# Nanobody design against a two-component system response regulator

The target is a two-component system response regulator from Candidatus Omnitrophica bacterium CG11_big_fil_rev_8_21_14_0_20_42_13.

Target sequence: MTDKKRILIVEDEKAMVDMLTIRLAKDGNYEIISAYDGQEGLQMAQKQNPDLIILDLMLPKLDGYKVCRMLKFSDIHKNIPIIIYSARTQEHDKKLAQECGADAYIPKTLGQSVLVDKIKKILSS

Starting nanobody, numbered sequentially along the chain: QVQLQESGGGLVQPGGSLRLSCAASGLTYTIKAMGWFRQAPGKEREFVAMIRSRGGSTDYADSVKGRFTISRDNGKNTVYLQMDSLKPEDTAVYYCAAQVWLNGLATSPEDWDSWGQGTQVTVSS

Predicted structure:
């Protein structure tokens, strides 16, 4: 296996992608790839086979719930860990994230340290 | 919505063995780990063992290491707890639990999302 883990960020706000990329570069030896809408995110996940996906729910073209569900119901891609990282914080949003098969659900309001710790746990196990 | 059903409890003499089973139903594709907790009269629910869906890695409480083995049926949503060399201190209600979010080692009941109704194990001379 390679010693550098590939993380796909699917997020439509470039500033958020840039901040996450900088933060992850500080905390680990990661290859960061990025998609800025749901269609691009789904295509990159399928073609680039990342080790983990950080997925926003509110995405143009194909929403994050649909991206998550399509990957998790694919025999080929269902084992790619998906962390939902979302500004939506209501209980029904968490329930939908569970039902689409997401592996973690982290509100953006909890900050990037919580996300980074979760990534480390998932990739080291 | 994941439902859990335990079976296999009973009365056994010290040094004896029992095998507990836990069958999951419902949205079983959301299960990231299954495990066992136990609760003796007057005590808090304590972690016994867990097995992760991906990779099949296991963890055990120190008090049961070497005596208990958690395993799963390949391709089915059933986990087992083989309990050997049973002691009176193992007397408790044993609960099956499931996680629907990836967590690391999760020994607190609050880290688990679904629970069975419990099965009694009694070890007495």

All structures here are computed, so every effect on binding is a prediction rather than a measurement.

## CDR3 and the target's strand

The first variant combines Tyr29Thr in CDR1 with Trp101Lys in CDR3. In the parent, the best design so far, Tyr29 rests on target Phe73 and hydrogen-bonds to the backbone of target Glu99. Trp101 lies against target Lys94, Ala97, Gln98, Ala102, Asp103 and the strand residues Ala104 and Tyr105. Per the model, the pair probably impairs recognition severely, and the variant has no reliable placement on the target. Lysine lacks tryptophan's broad face and would bring a positive charge near target Lys94, though losing the tyrosine may also matter.

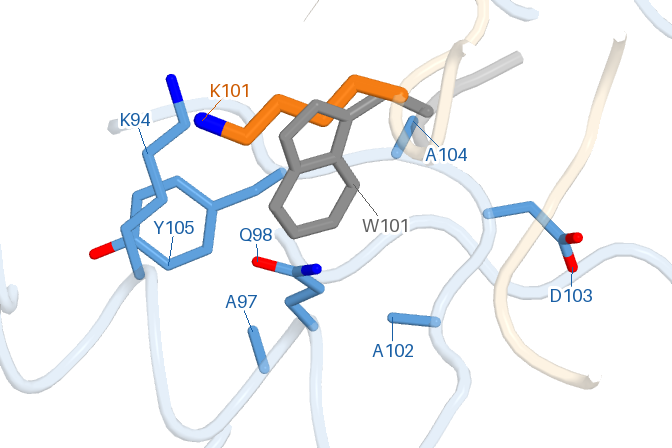
Trp101Lys laid onto the parent's pose near target Lys94, Gln98 and Tyr105, with the old side chain gray, the new one orange and target residues blue. Dashes in these pictures mark polar contacts in a single prediction; some don't hold up in repeat predictions, and the text doesn't count them.

Next come Arg54Glu and Trp101Pro, which also removes the tryptophan's contacts. Arg54, in CDR2, touches target Asn79 and Pro81 and hydrogen-bonds to the Asn79 backbone. This variant is predicted to lose much of its affinity, and no dependable pose emerges. Proline covers little surface and constrains the loop, while glutamate cannot donate arginine's hydrogen bond. Either could contribute.

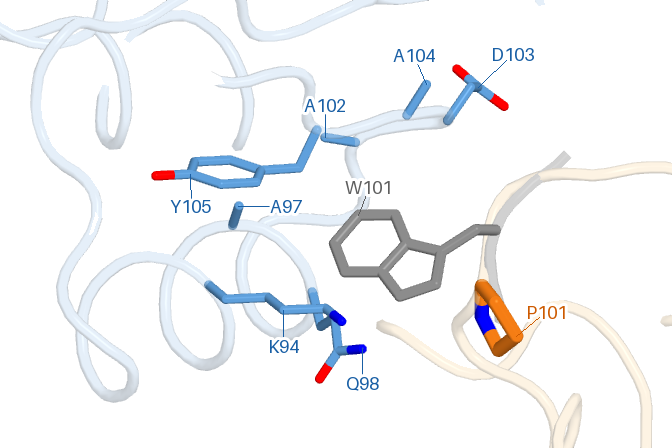
Trp101Pro with target Lys94, Ala97, Gln98 and Ala102 through Tyr105.

Trp101Phe and Leu102His alter adjacent CDR3 residues. Beside the tryptophan's patch, binder Leu102 contacts target Asp103 and Ile122, and its backbone hydrogen-bonds to the Asp103 backbone and to target Lys118. After these replacements, the binder is expected to bind far more loosely, and its position is again uncertain. A smaller ring may not fill the tryptophan's site, or polar histidine may suit the hydrophobic Ile122 poorly.

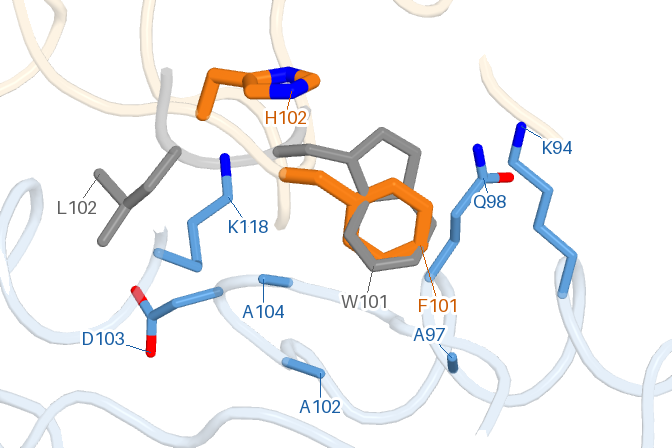
Trp101Phe and Leu102His near target Gln98, Asp103, Ala104 and Lys118.

## CDR2 and the target's C-terminal helix

Ser53Trp in CDR2 and Ala106Pro in CDR3 replace residues with no lasting target contact. With both in place, predicted binding is about the same as for the parent, which is retained. Neither new residue engages the target. Elsewhere, binder Arg54 gains a hydrogen bond to the backbone of target Ile122 and binder Asn103 meets target Lys121, while binder Thr30 leaves target Gln98. These drastic replacements are probably tolerated because they lie outside the contact surface.

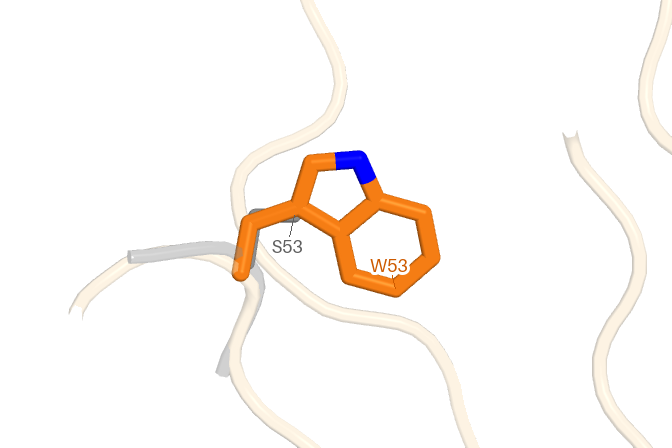
Ser53Trp, with no target residue close enough to be drawn.

Thr30Ile, Arg54Leu, Leu102Met and Gly104Asn span all three CDRs. In the parent, Thr30 touches target Gln98, Arg54 meets target Asn79 and Pro81, Leu102 lies on target Asp103 and Ile122, and Gly104 only grazes target Lys121. The predicted verdict is a gain, and this variant becomes the parent.

Ile30 keeps the Gln98 contact, Leu54 retains only the contact with Asn79, without the hydrogen bond, and Met102 reproduces the leucine's interactions. Asn104 adds a backbone-to-backbone hydrogen bond with target Lys121 and another bond to the backbone of target Ile122. Fastening CDR3 to the end of this helix is a plausible benefit, but no single replacement can take the credit.

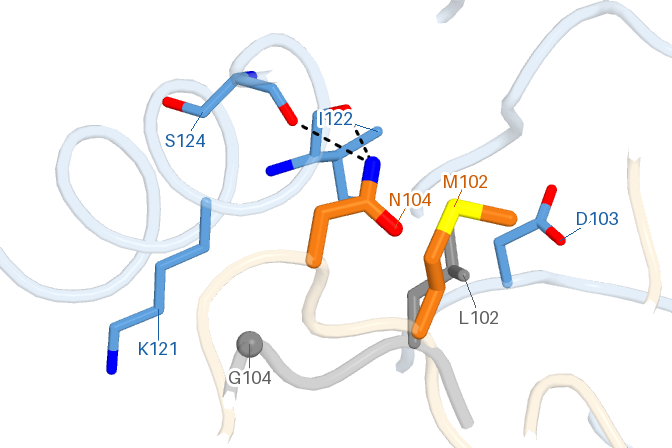
Leu102Met and Gly104Asn with target Asp103, Lys121, Ile122 and Ser124.

## The contacts around target Gln98 and Glu99

Tyr29Leu is paired with Val100Ile. In the new parent, Tyr29 hydrogen-bonds to the backbone of target Glu99, and Val100 in CDR3 brushes target Gln98. The model suggests that the pair impairs recognition, so neither is kept. Ile100 sits more fully against Gln98, but Leu29 makes no persistent contact, and binder Lys32 loses a hydrogen bond to the backbone of target Ala102. A loosened CDR1 may outweigh the added packing.

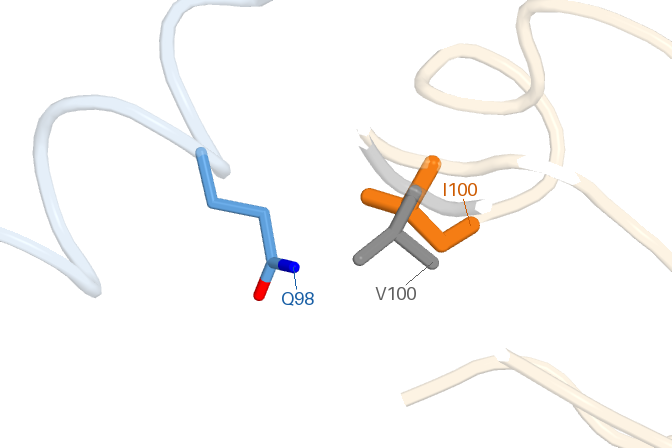
Val100Ile beside target Gln98.

Tyr29Arg and Asn104Leu change the residue bonded to the backbone of target Glu99 and the one bonded to target Lys121 and Ile122. The variant is computed to suffer a large loss of affinity, with no trustworthy pose. Arginine would add positive charge near target Lys72 and Lys78, and leucine has no side-chain group for hydrogen bonding. Both are possible explanations.

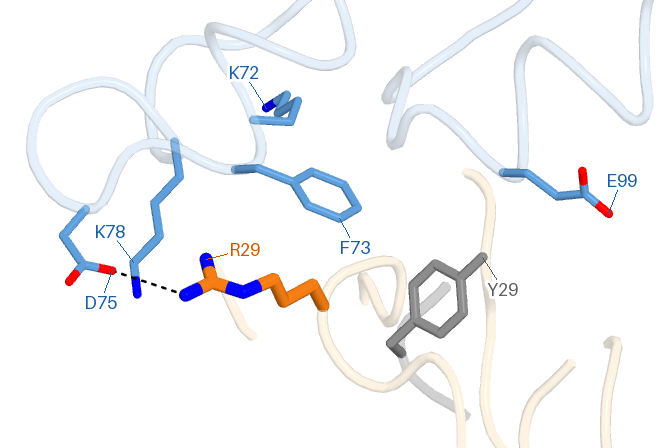
Tyr29Arg with target Lys72, Phe73, Asp75, Lys78 and Glu99.

Leu27Ser and Tyr29Phe both lie in CDR1, where Leu27 skims target Glu99 and Tyr29 bonds to its backbone. After these replacements, the binder is predicted to bind as before, and the parent stays. Ser27 has no stable contact, while Phe29 leans on Glu99 without the hydrogen bond. Set beside the leucine variant, this suggests that the ring at position 29 matters more than its hydroxyl.

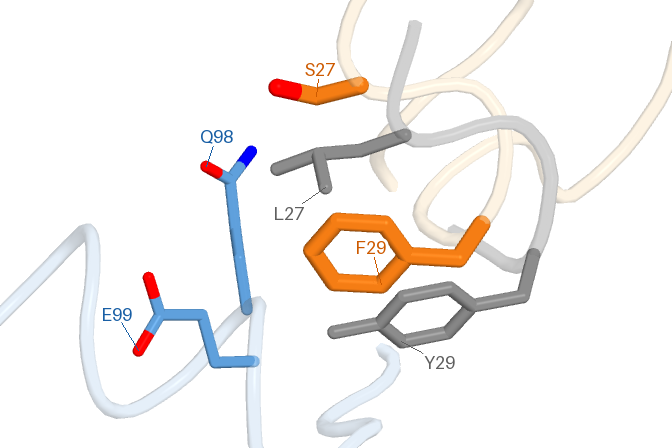
Tyr29Phe and Leu27Ser near target Gln98 and Glu99.

Val100Leu and Leu105Ser fall in CDR3. Val100 makes only slight contact with target Gln98, whereas Leu105 lies against target Lys121 and Ser124. With the pair in place, modeled binding is stronger than for the parent, and both are carried forward. Leu100 now rests on Gln98. Ser105 gives up the leucine's contacts, but binder Asn104 gains a hydrogen bond to target Lys118. The longer side chain at 100 may fit better, or the smaller one at 105 may let the loop settle.

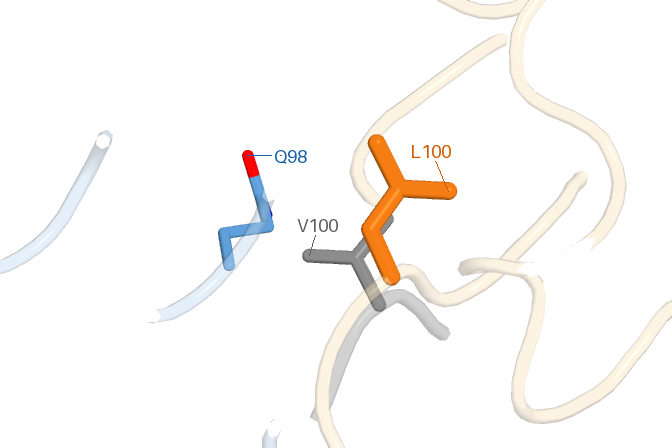
Val100Leu beside target Gln98.

## CDR1, CDR2 and the target's loops

Ile30Tyr and Leu54Tyr replace the side chains touching target Gln98 and Asn79, respectively. The predicted verdict is a large loss, and the model cannot place the variant with confidence. One or both sites may lack room for an aromatic ring, though there are no reliable contacts to confirm this.

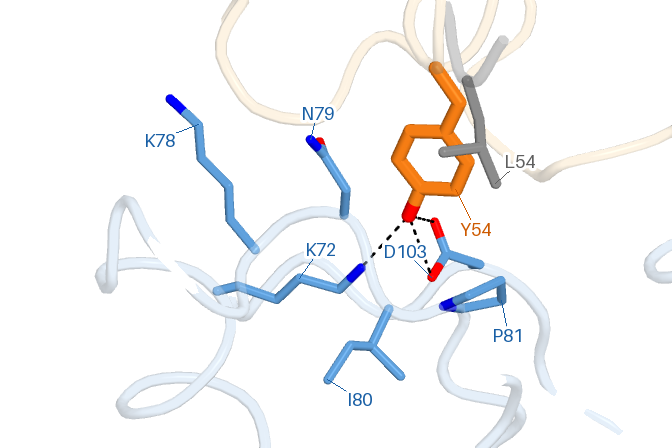
Leu54Tyr near target Lys78, Asn79, Ile80 and Pro81.

Lys32Arg comes with Asn104Pro. Lys32, in CDR1, forms a salt bridge with target Asp103 and hydrogen-bonds to the backbones of target Gly101 and Ala102. Asn104 bonds to target Lys118 and touches target Lys121. Per the model, these replacements probably weaken recognition greatly. Arg32 preserves the lysine's interactions but comes close to the positive charge of target Lys72. Pro104 touches target Ile122 and Ser125 and loses the Lys118 bond. Repulsion, the missing bond and a stiffer loop could each contribute.

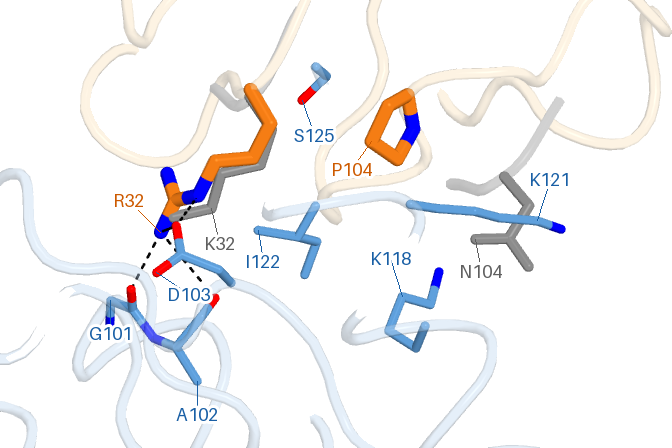
Lys32Arg and Asn104Pro with target Gly101, Ala102, Asp103, Lys118, Lys121, Ile122 and Ser125.

In the parent for Tyr29Asn and Leu100Thr, Tyr29 touches target Phe73 and bonds to the backbone of target Glu99, while Leu100 rests on target Gln98. The variant's predicted affinity falls sharply. Asn29 still reaches Phe73 but loses the Glu99 bond, and binder Ile30 shifts from Gln98 to Glu99. Thr100 keeps the Gln98 contact and even adds a hydrogen bond to it. That bond apparently cannot compensate for exchanging two larger, more hydrophobic side chains for small polar ones.

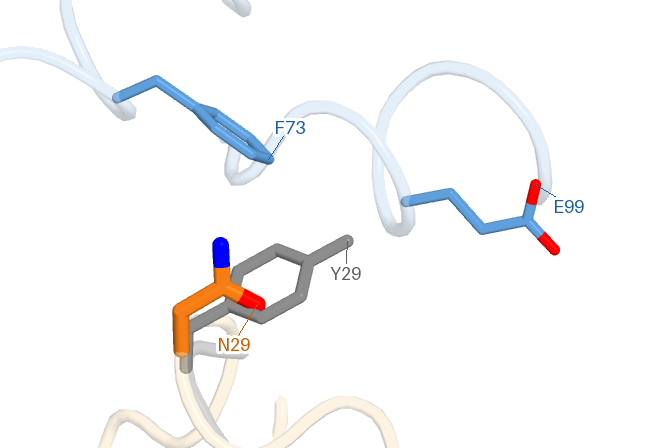
Tyr29Asn with target Phe73 and Glu99.

Tyr29Arg, Lys32Leu, Trp101Thr and Asn104Gln arrive together. The old residues supply, in turn, the contacts with target Phe73 and Glu99, the salt bridge to target Asp103, the broad patch from target Lys94 to Tyr105, and the bond to target Lys118. After these replacements, the binder is expected to bind much more loosely, and no convincing pose remains. Leucine cannot form a salt bridge and threonine cannot cover the tryptophan's site, but the damage cannot be assigned to any one change.

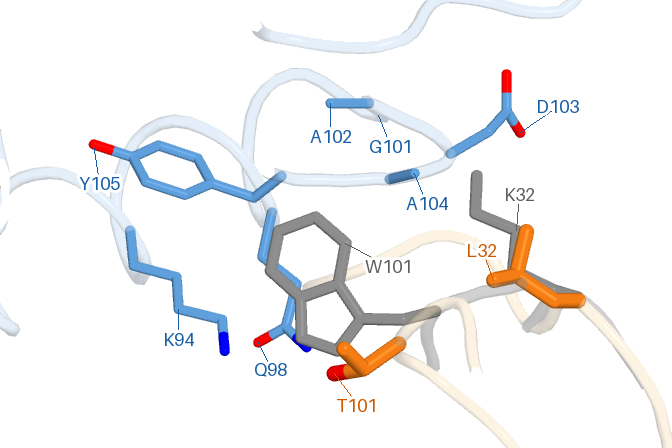
Trp101Thr and Lys32Leu laid onto the parent's pose near target Lys94, Gln98 and Gly101 through Tyr105.

## The rim of the interface and target Lys118 and Lys121

Leu27Gln and Asn103Glu change peripheral binder residues that lightly touch target Glu99 and Lys118, respectively. With both in place, predicted binding is stronger than for the parent, and the variant takes its place. Gln27 remains marginal, and Glu103 grazes target Lys118 and Lys121. A negative charge near two lysines may help, although no salt bridge appears. Binder Arg52 also comes near the like-charged Lys121, so the contacts do not fully explain the gain.

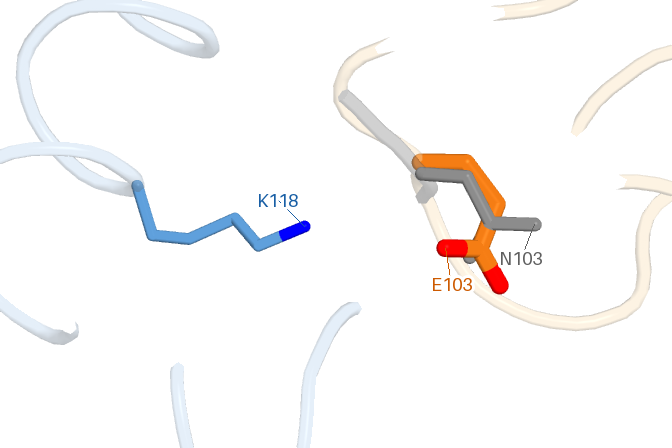
Asn103Glu beside target Lys118.

Leu54Arg and Met102Leu restore two starting residues. Leu54 touches target Asn79, and Met102 lies on target Asp103 and Ile122 while making its backbone hydrogen bonds. The predicted verdict is a loss, so the parent stands. Arg54 adds contact with target Pro81, Leu102 matches the methionine's interactions, and binder Arg52 is no longer close to target Lys121. The contacts do not account for the decline, but the comparison favors Leu54 and Met102 as a pair.

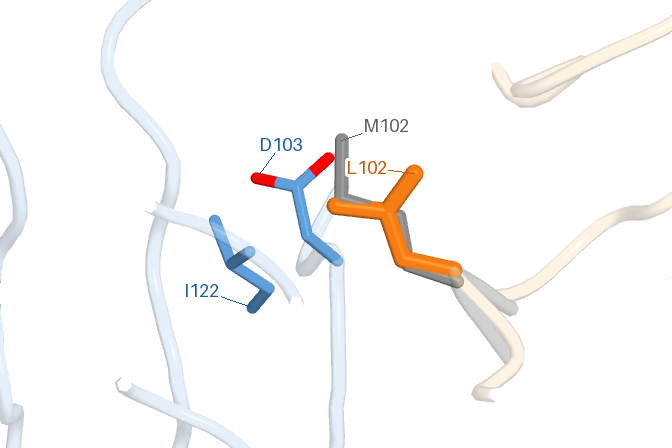
Met102Leu with target Asp103 and Ile122.

Another variant combines Gln27Leu, Ile30Gly, Leu100Val and Asn104Val. In the parent, Gln27 brushes target Glu99, Ile30 rests on target Gln98, Leu100 skims that same residue, and Asn104 hydrogen-bonds to target Lys118 and Lys121. The model indicates that recognition is probably badly impaired. Leu27 and Val100 contact Glu99 and Gln98, respectively, and binder Arg52 is again clear of Lys121. However, Gly30 loses its hold on the target, and Val104 touches Lys121 with neither hydrogen bond. Those losses plausibly dominate.

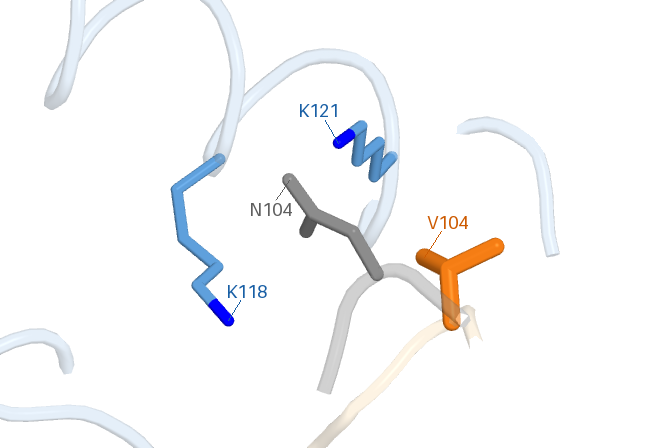
Asn104Val with target Lys118 and Lys121.

## The interface as a whole

The best design is the variant that introduced Leu27Gln and Asn103Glu. It also carries Thr30Ile, Arg54Leu, Val100Leu, Leu102Met, Gly104Asn and Leu105Ser. Its predicted binding is far better than that of the starting nanobody, with moderate confidence in the modeled interface.

Its sequence is: QVQLQESGGGLVQPGGSLRLSCAASGQTYIIKAMGWFRQAPGKEREFVAMIRSLGGSTDYADSVKGRFTISRDNGKNTVYLQMDSLKPEDTAVYYCAAQLWMENSATSPEDWDSWGQGTQVTVSS

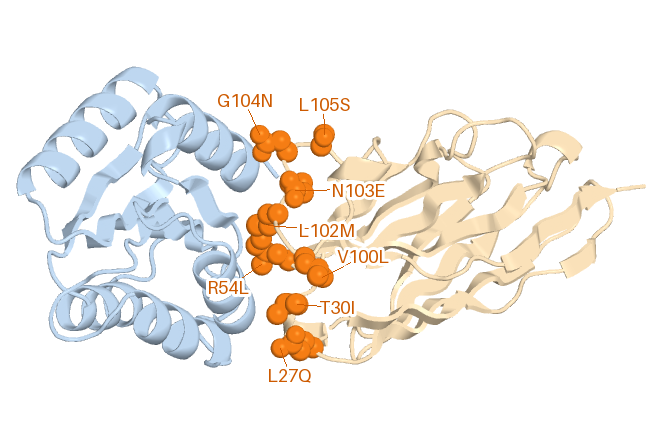
The whole final complex, with the target pale blue, the binder pale orange and the side chains that differ from the start as orange spheres.

The predictions favor a core of binder Trp101 spread over target Lys94, Gln98 and Ala102 through Tyr105, with binder Lys32 pairing with target Asp103 and the neighboring backbone. Binder position 29 appears to need an aromatic ring near target Phe73 and Glu99, and position 104 favors asparagine for hydrogen bonding at target Lys118 and Lys121. Around these, the model prefers aliphatic side chains at binder positions 30 and 100 by target Gln98, leucine at 54 by target Asn79, and methionine at 102 by target Ile122. The rim accommodates polar Gln27, Glu103 and Ser105.

Because replacements always came in groups, each preference is an inference. The predictions argue against replacing binder Trp101 or Asn104, removing the ring at 29, adding rings at both 30 and 54, or bringing positive charge closer to target Lys72.